The target was a bacterial mobilisation domain-containing protein from Bacteroidales.

Target sequence: MTSPTSTEQKKRGGRPKQPKGTQRTHPVKVYFDDANYRKLLRIQRRDNTPLSTLVYNLAVNGYVKEPISRELTKYIRDLSGMANNLNQLAHLGHIHGGLAVADENKRLAQSISEIIIKINEQL

Starting minibinder sequence: SEEESAEEILAALARIGKLIGRLLRKIEKILAEEEEEEEEREEREEEDDDDDDDDDEYYEERERRYRKIRKLLKRIAELLEKSAELFEKAAQ

In silico complex, binder last:
């Protein structure tokens, strides 16, 4: 007795074959705070999109940033070296006169200021 | 005085450099504490712990740390401006 459902499963519009590596087989559990959960529900109701599909699309099309504290630590380490150079330039200015070091100090201060601006943009 | 002595200007420049260094070390300490807490948070999530109240306190503390870092960076920027002004005076 052959099942009539096998004929229906052979319909062209129902072919489920997917390329290797595109199947969604790895579950992830995520908790949201109330405010962001309400945002997700608003989008779900607007677009009639299942929450799992919405979260998947946001994760795949989004960008995962490196933790901000590690990026800041690198910048702060660079600034610490530049601050030491400022101190050395002050000492050299004491020995040789401020004119001898003025251009180098100006360039160093500008470099430090540019890094501080980049840090503030990331905070 | 009609002009500050070069000795006074250069001493002020050395103090500014030391102050900037101290402020940067304070920022490094704050960032190290946050990185340590981030690693602890990630370990708890792997254990599948459902205690949501800890998450709210973590993010509130992180925001306080970032405000503190921004204040320290603003102070460093002000010291850099003062340093540049003093070097211009010493170069004249």
């Amino acid at each position: 007795m052959t099942s009539p459902t096998s004929t229906e499963q052979k319909k062209r519009g129902g072919r489920p074959k997917q390329p290797k590596g595109t199947q969604r087989t790895h579950p992830v559990k995520v908790y949201f705070d109330d405010a962001n959960y309400r945002k997700l529900l608003r989008i779900q109701r607007r677009d009639n999109t299942p929450l799992s599909t919405l979260v998947y699309n946001l994760a795949v099309n989004g960008y995962v940033k490196e933790p901000i504290s590690r990026e800041l630590t690198k910048y702060i380490r660079d600034l610490s070296g530049m601050a030491n150079n400022l101190n050395q330039l002050a000492h050299l200015g004491h020995i040789h006169g401020g004119l001898a070091v003025a251009d180098e100090n100006k360039r160093l201060a500008q470099s430090i200021s540019e890094i501080i601006i980049k840090i503030n943009e990331q905070l | 005085s009609e002009e500050e002595s070069a000795e006074e200007i250069l001493a002020a420049l050395a103090r500014i450099g030391k102050l900037i260094g101290r402020l940067l070390r304070k920022i490094e300490k704050i960032l190290a504490e946050e990185e340590e807490e981030e690693e602890e948070r990630e370990e708890r999530e792997e254990e599948d712990d459902d205690d949501d109240d800890d998450d709210d306190e973590y993010y509130e503390e992180r925001e306080r740390r970032y405000r503190k870092i921004r204040k320290l960076l603003k102070r460093i920027a002000e010291l850099l401006e003062k340093s540049a002004e003093l070097f211009e005076k010493a170069a004249q």

All structures and outcomes described here were computed by a predictive model rather than measured.

## Design 1: positions 31 and 91

The predicted affinity conferred by L31→V + A91→L trailed that of the starting binder. Originally, L31 in the binder's first helix lay against target S69 and L72, while A91 in its second helix met target L99. The mutant could not be placed reliably on the target, so the contacts offered no explanation, and neither mutation could be singled out.

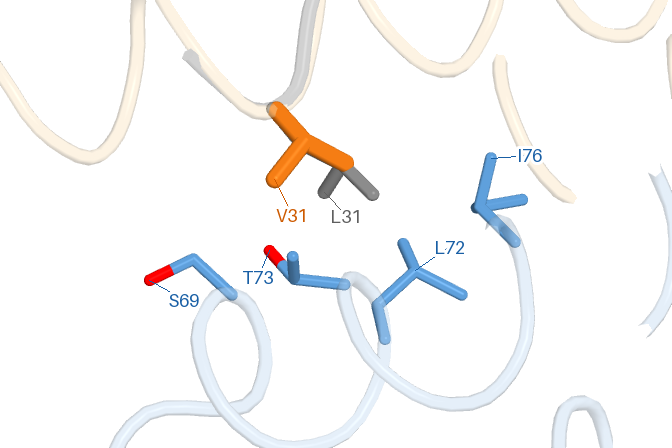
L31→V beside target S69, L72, T73 and I76, with the old side chain gray, the new one orange and the target's residues blue. Each close-up shows one of several predicted models, with close polar atoms joined by dashes; the text follows the consensus of the predictions, so the two can differ.

## Design 2: position 10

According to the model, L10→F likely enhanced binding. In the first helix, leucine had rested on target G93 and H94; phenylalanine kept both and also reached A90. Glycine and alanine leave a shallow patch on a helix surface, and a broad, flat ring probably covered it more fully. This design became the current lead.

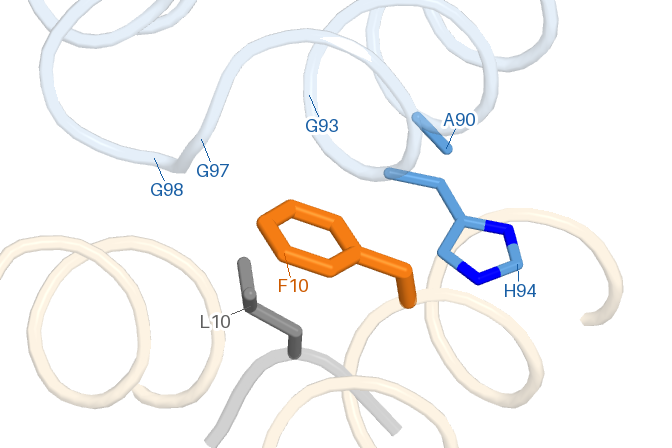
L10→F with target A90, G93 and H94.

## Design 3: positions 70 and 83

Next came R70→P + S83→K, which was predicted to hurt binding badly. In the lead's second helix, R70 leaned on target L123 and S83 only brushed target N105. No dependable binding arrangement emerged for the mutant. Proline lacks the backbone NH needed for helical hydrogen bonding, making it a plausible culprit, but the lysine could also have contributed.

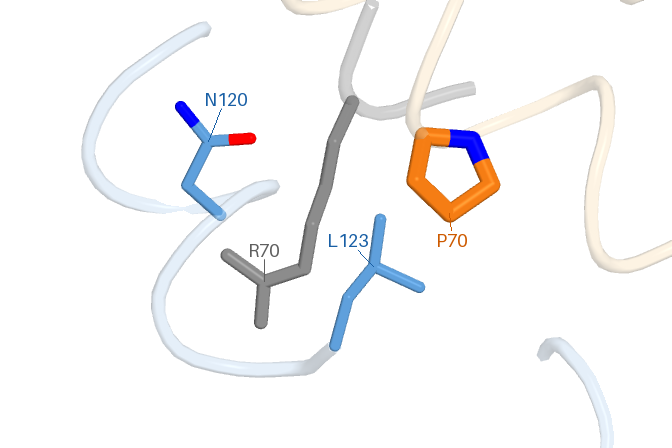
R70→P near target N120 and L123.

## Design 4: positions 24 and 28

For L24→M + E28→R, the prediction was a setback. In the first helix, L24 had covered target I76, L79 and S80, and methionine lost S80. Arginine still lay on target I76, but traded glutamate's salt bridge with target R77 for a hydrogen bond to S80, bringing like charges close together.

Elsewhere, binder F10 lost target A90, binder F87 picked it up, and binder E88 formed a salt bridge with target K106. The gains apparently did not cover the losses.

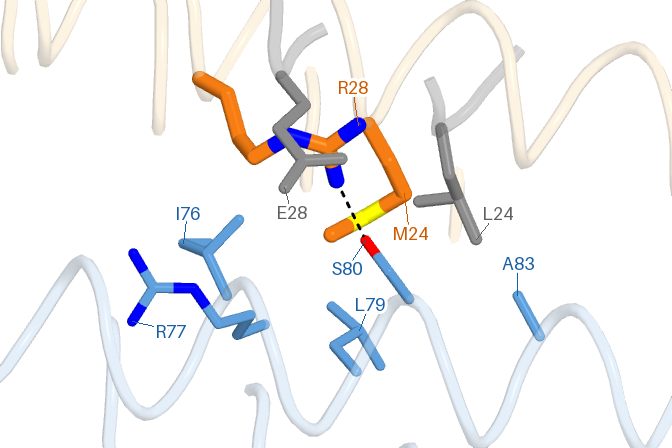
L24→M + E28→R with target I76, R77, L79 and S80.

## Design 5: position 24

With L24→M introduced alone, the computed affinity fell sharply. Where leucine had sat on target I76, L79 and S80, the model now found no trustworthy complex. Methionine is also hydrophobic, but longer and more flexible, so this patch may have needed leucine's compact, branched shape. Since design 4 suffered less, its arginine seems to have softened the damage, despite the lost salt bridge.

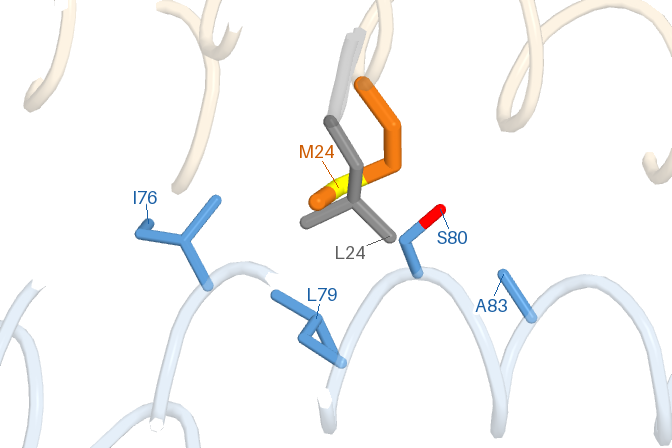
L24→M with target I76, L79, S80 and A83.

## Design 6: positions 10 and 38

The change was F10→L + E38→Q, and the modelled hold on the target was looser. Restored leucine kept target G93 and H94 and touched G98, but gave up A90. Binder residue 38, previously without a stable contact, just grazed target P67. Binder R62 also reached P67, and binder L80 reached target A109. Losing the ring was the likely cost, since design 2 had tested that exchange alone in the opposite direction.

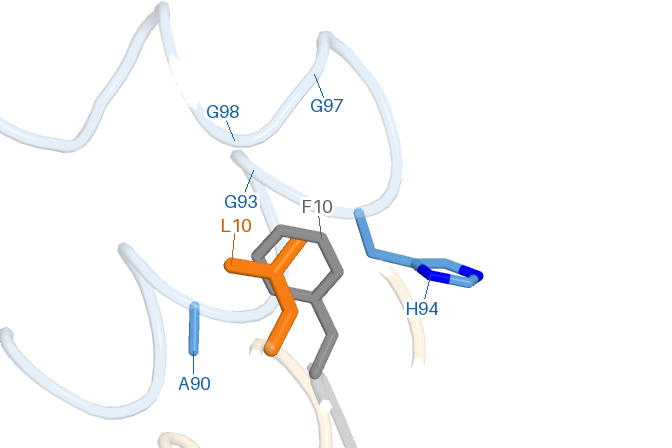
F10→L with target A90, G93, H94 and G98.

## Design 7: positions 20 and 26

The predicted affinity conferred by I20→M + K26→Q exceeded that of the current lead. In the first helix, isoleucine had contacted target A83, whereas the longer methionine reached the larger hydrophobic side chain of target L86. Across the binder, L80 gained target A109 and S113, and F87 gained target A90.

Residue 26 made no lasting contact as lysine or glutamine. Methionine was therefore the more obvious explanation, though it was never tested alone. Both mutations were carried forward.

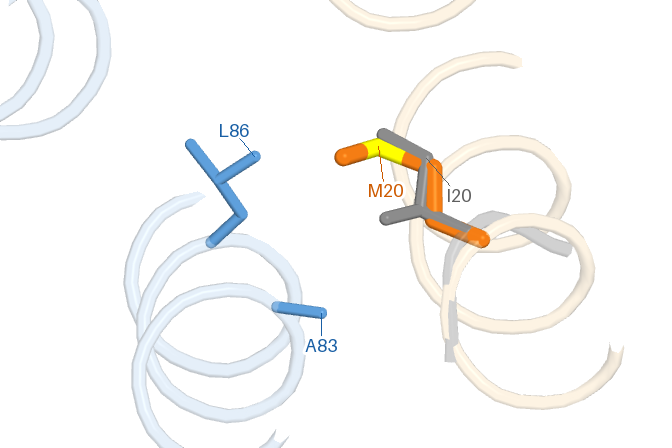
I20→M with target A83 and L86.

## Design 8: position 31

By the model's account, L31→T likely diminished binding. The lead's leucine lay across target S69, L72 and T73. Threonine only skimmed target S69 and R70, and the binder adopted a different orientation. A shorter, more polar side chain presumably could not fill the space that leucine occupied, suggesting that this position helped seat the first helix.

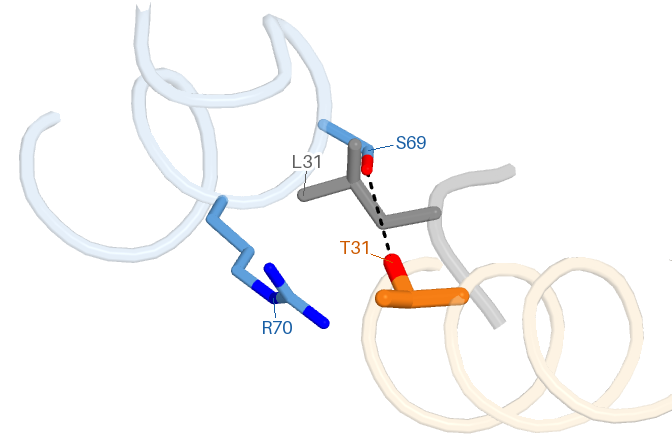
L31→T near target S69 and R70, with the old binder superimposed on the new pose.

## Design 9: position 10

The next mutation, F10→D, was expected to hurt binding severely. Aspartate stayed against target H94 and formed a hydrogen bond to it, but abandoned A90 and G93. New contacts from binder L73 to target I116 and from binder A91 to target L99 did not rescue it. Together with the leucine comparison, this suggested that broad nonpolar coverage mattered more here than a hydrogen bond.

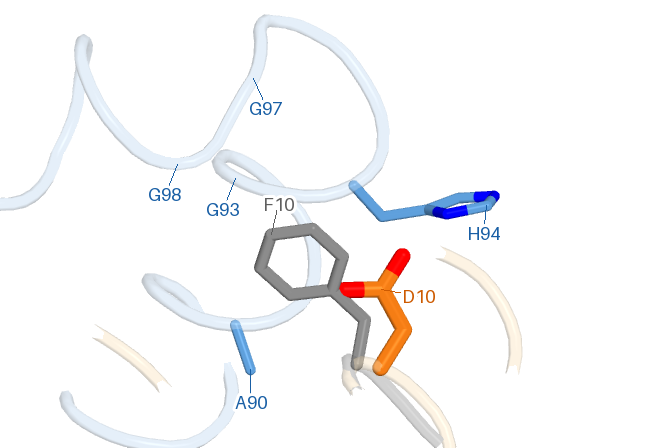
F10→D with target A90, G93 and H94.

## Design 10: position 83

In summary, S83→Y was a predicted setback. Serine in the second helix had scarcely reached target L86. Tyrosine lay against target L86 and N105 and made hydrogen bonds to the L86 backbone and to N105. However, nearby binder F87 left target L89 and A90 and picked up G98 and A102. The bulky newcomer probably displaced a neighbor whose original packing was worth more than the added bonds.

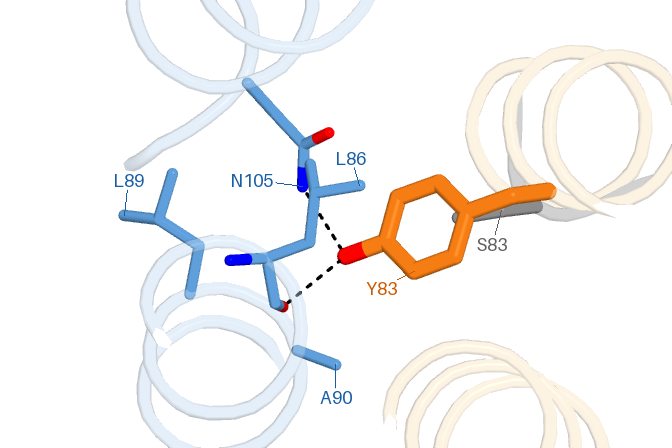
S83→Y with target L86, L89, A90 and N105.

## Design 11: positions 14 and 73

With A14→G + L73→F introduced, the predicted affinity dropped steeply. Glycine, like alanine, made only glancing contact with target N87 and A90. Phenylalanine kept leucine's partner, target I119, and added L72, L79 and L123, while binder E7 and L24 gained target H94 and S80, respectively.

However, binder M20 lost target L86, binder L31 lost target T73, and binder F87 lost target A90. The ring may have crowded the interface, or glycine may have destabilized the first helix; the pair left this unresolved.

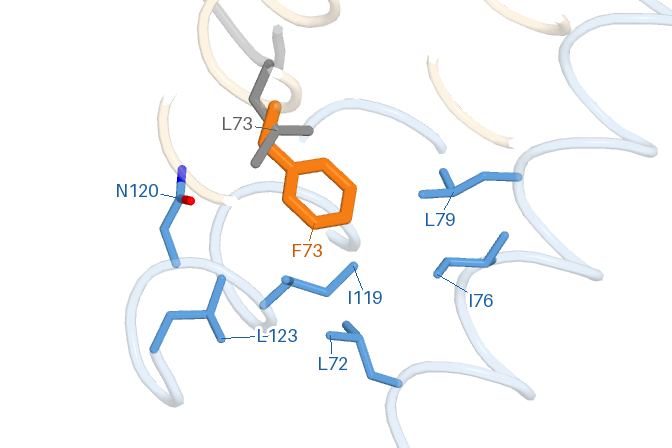
L73→F with target L72, L79, I119 and L123.

## Design 12: positions 28 and 66

After E28→F + Y66→H, the computed hold on the target was much looser. Phenylalanine lay on target I76 and R77 but could not make the hydrogen bond that glutamate had formed with target S80. In the second helix, the smaller, more polar histidine kept target L123 but lost tyrosine's contact with I68. Either loss could have mattered, and added packing by binder L24, I69 and A91 did not compensate.

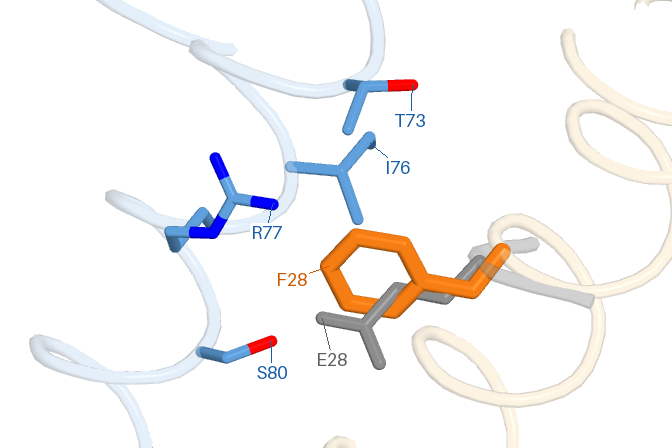
E28→F with target I76, R77 and S80.

## Design 13: positions 7 and 14

The modelled affinity conferred by E7→D + A14→L surpassed that of the current lead. Both first-helix positions had been only marginally engaged. Aspartate turned a faint contact with target H94 into a hydrogen bond. Leucine settled onto target N87, A90 and H91, where alanine had hardly reached N87 and A90.

Unlike the aspartate in design 9, this one bonded to H94 while binder F10 stayed in place. Either mutation could have supplied the gain, and both were kept.

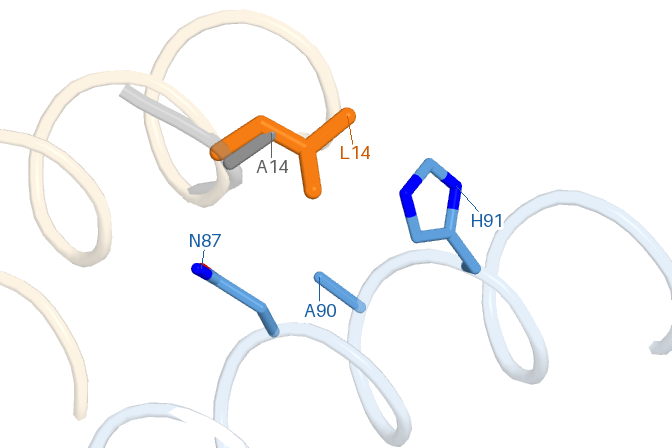
A14→L with target N87, A90 and H91.

## Design 14: positions 14 and 31

The model indicated that L14→Q + L31→V likely diminished binding greatly. Polar glutamine retained only a light touch on target N87, A90 and H91. Valine met target I68 instead of S69, L72 and T73, the binder shifted, and its I69 reached target L123. The blame could not be divided, but every design with a shorter, β-branched residue at binder position 31 fared worse, consistent with a need for leucine's reach.

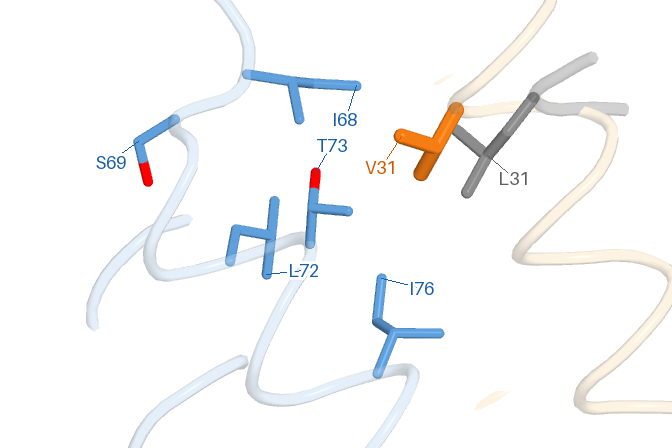
L31→V with target I68, S69, L72 and T73.

## Design 15: position 59

Then came Y59→N, which left predicted binding essentially unchanged. Neither side chain at this second-helix position made a persistent contact with the target, which probably explained why a large aromatic residue could be exchanged for a small polar one. The current lead kept its tyrosine.

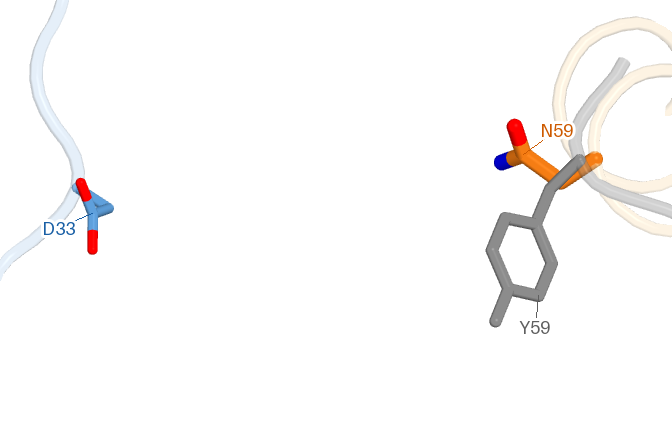
Y59→N with target D33.

## Design 16: positions 59 and 70

The computed verdict on Y59→E + R70→M was a setback. Residue 59 again had no regular partner, and methionine lay on target L123 as arginine had. Yet the binder moved: its L14 lost target N87, and its L31 lost target S69 and T73. The local contacts did not explain this movement. Both mutations made the binder more negative, and the tolerance of asparagine at 59 did not establish that glutamate was harmless.

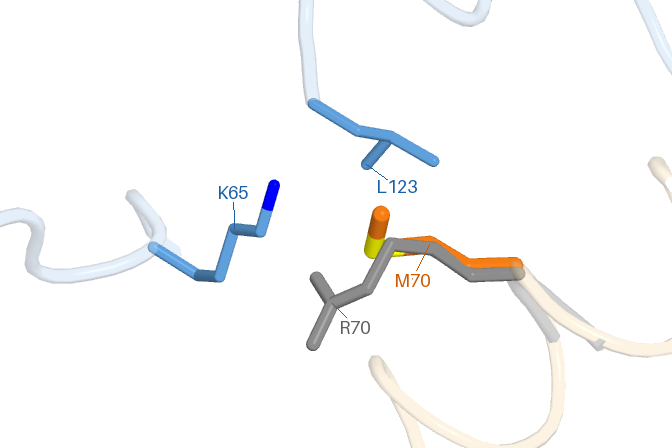
R70→M near target K65 and L123, with the old binder superimposed on the new pose.

## Design 17: positions 87 and 91

With F87→I + A91→V introduced, the expected affinity fell. In the second helix, phenylalanine had spanned target L89, A90, V101 and N105, whereas isoleucine reached only A102 and N105. Valine firmed up alanine's faint contact with target L99, and binder L73 gained target I116. Losing the ring's wide hydrophobic footprint was a likely cause, in keeping with design 10, though valine's effect was not separated.

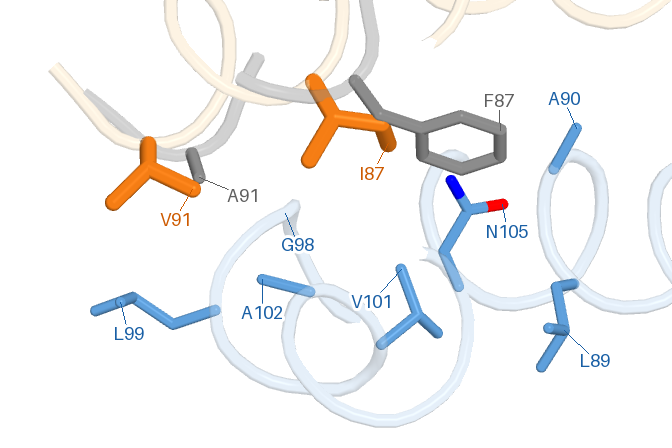
F87→I + A91→V with target L89, A90, L99, V101, A102 and N105.

## What the target wants

The best binder overall was design 13, carrying E7→D + L10→F + A14→L + I20→M + K26→Q. Its predicted binding was far better than that of the starting binder, and its interface was modelled with confidence.

Final sequence: SEEESADEIFAALLRIGKLMGRLLRQIEKILAEEEEEEEEREEREEEDDDDDDDDDEYYEERERRYRKIRKLLKRIAELLEKSAELFEKAAQ

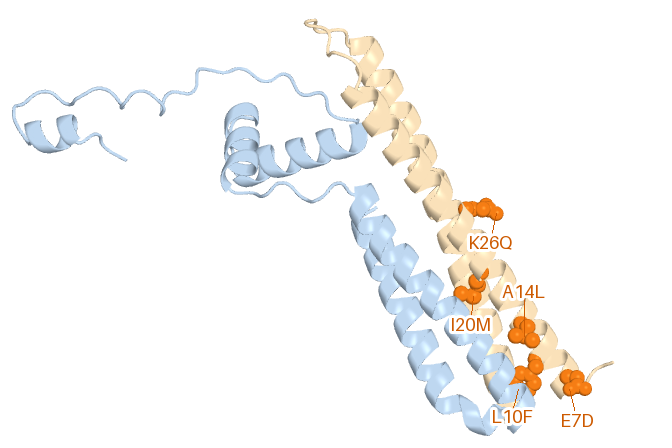
The final complex, with the target pale blue, the binder pale orange and side chains that differ from the start as orange spheres.

The predictions favored a largely hydrophobic face along the binder's first helix: an aromatic ring at 10 over target A90, G93 and H94, leucine at 24 on target I76, L79 and S80, and leucine at 31 on target S69, L72 and T73. Binder I27 and E28 also lay on target I76. Leucine at 14, methionine at 20 and a short hydrogen-bonding side chain at 7 were favored too, although each arrived in a pair.

On the second helix, the predictions favored a ring at 87 spanning target L89, A90, V101 and N105, with a small neighbor at 83. Binder Y66, R70, L73 and L80 met target I68, L123, I119 and the A109/I112/S113 patch, respectively, and no design replacing any of the first three came out ahead. Binder D52 formed a salt bridge with target K29 and a hydrogen bond to target Y31, but was never varied.

The predictions argued against aspartate at binder position 10, methionine at 24, short β-branched residues at 31 and tyrosine at 83, and less directly against proline or glycine within the helices. Above all, they favored side chains that filled available space while leaving the established packing intact.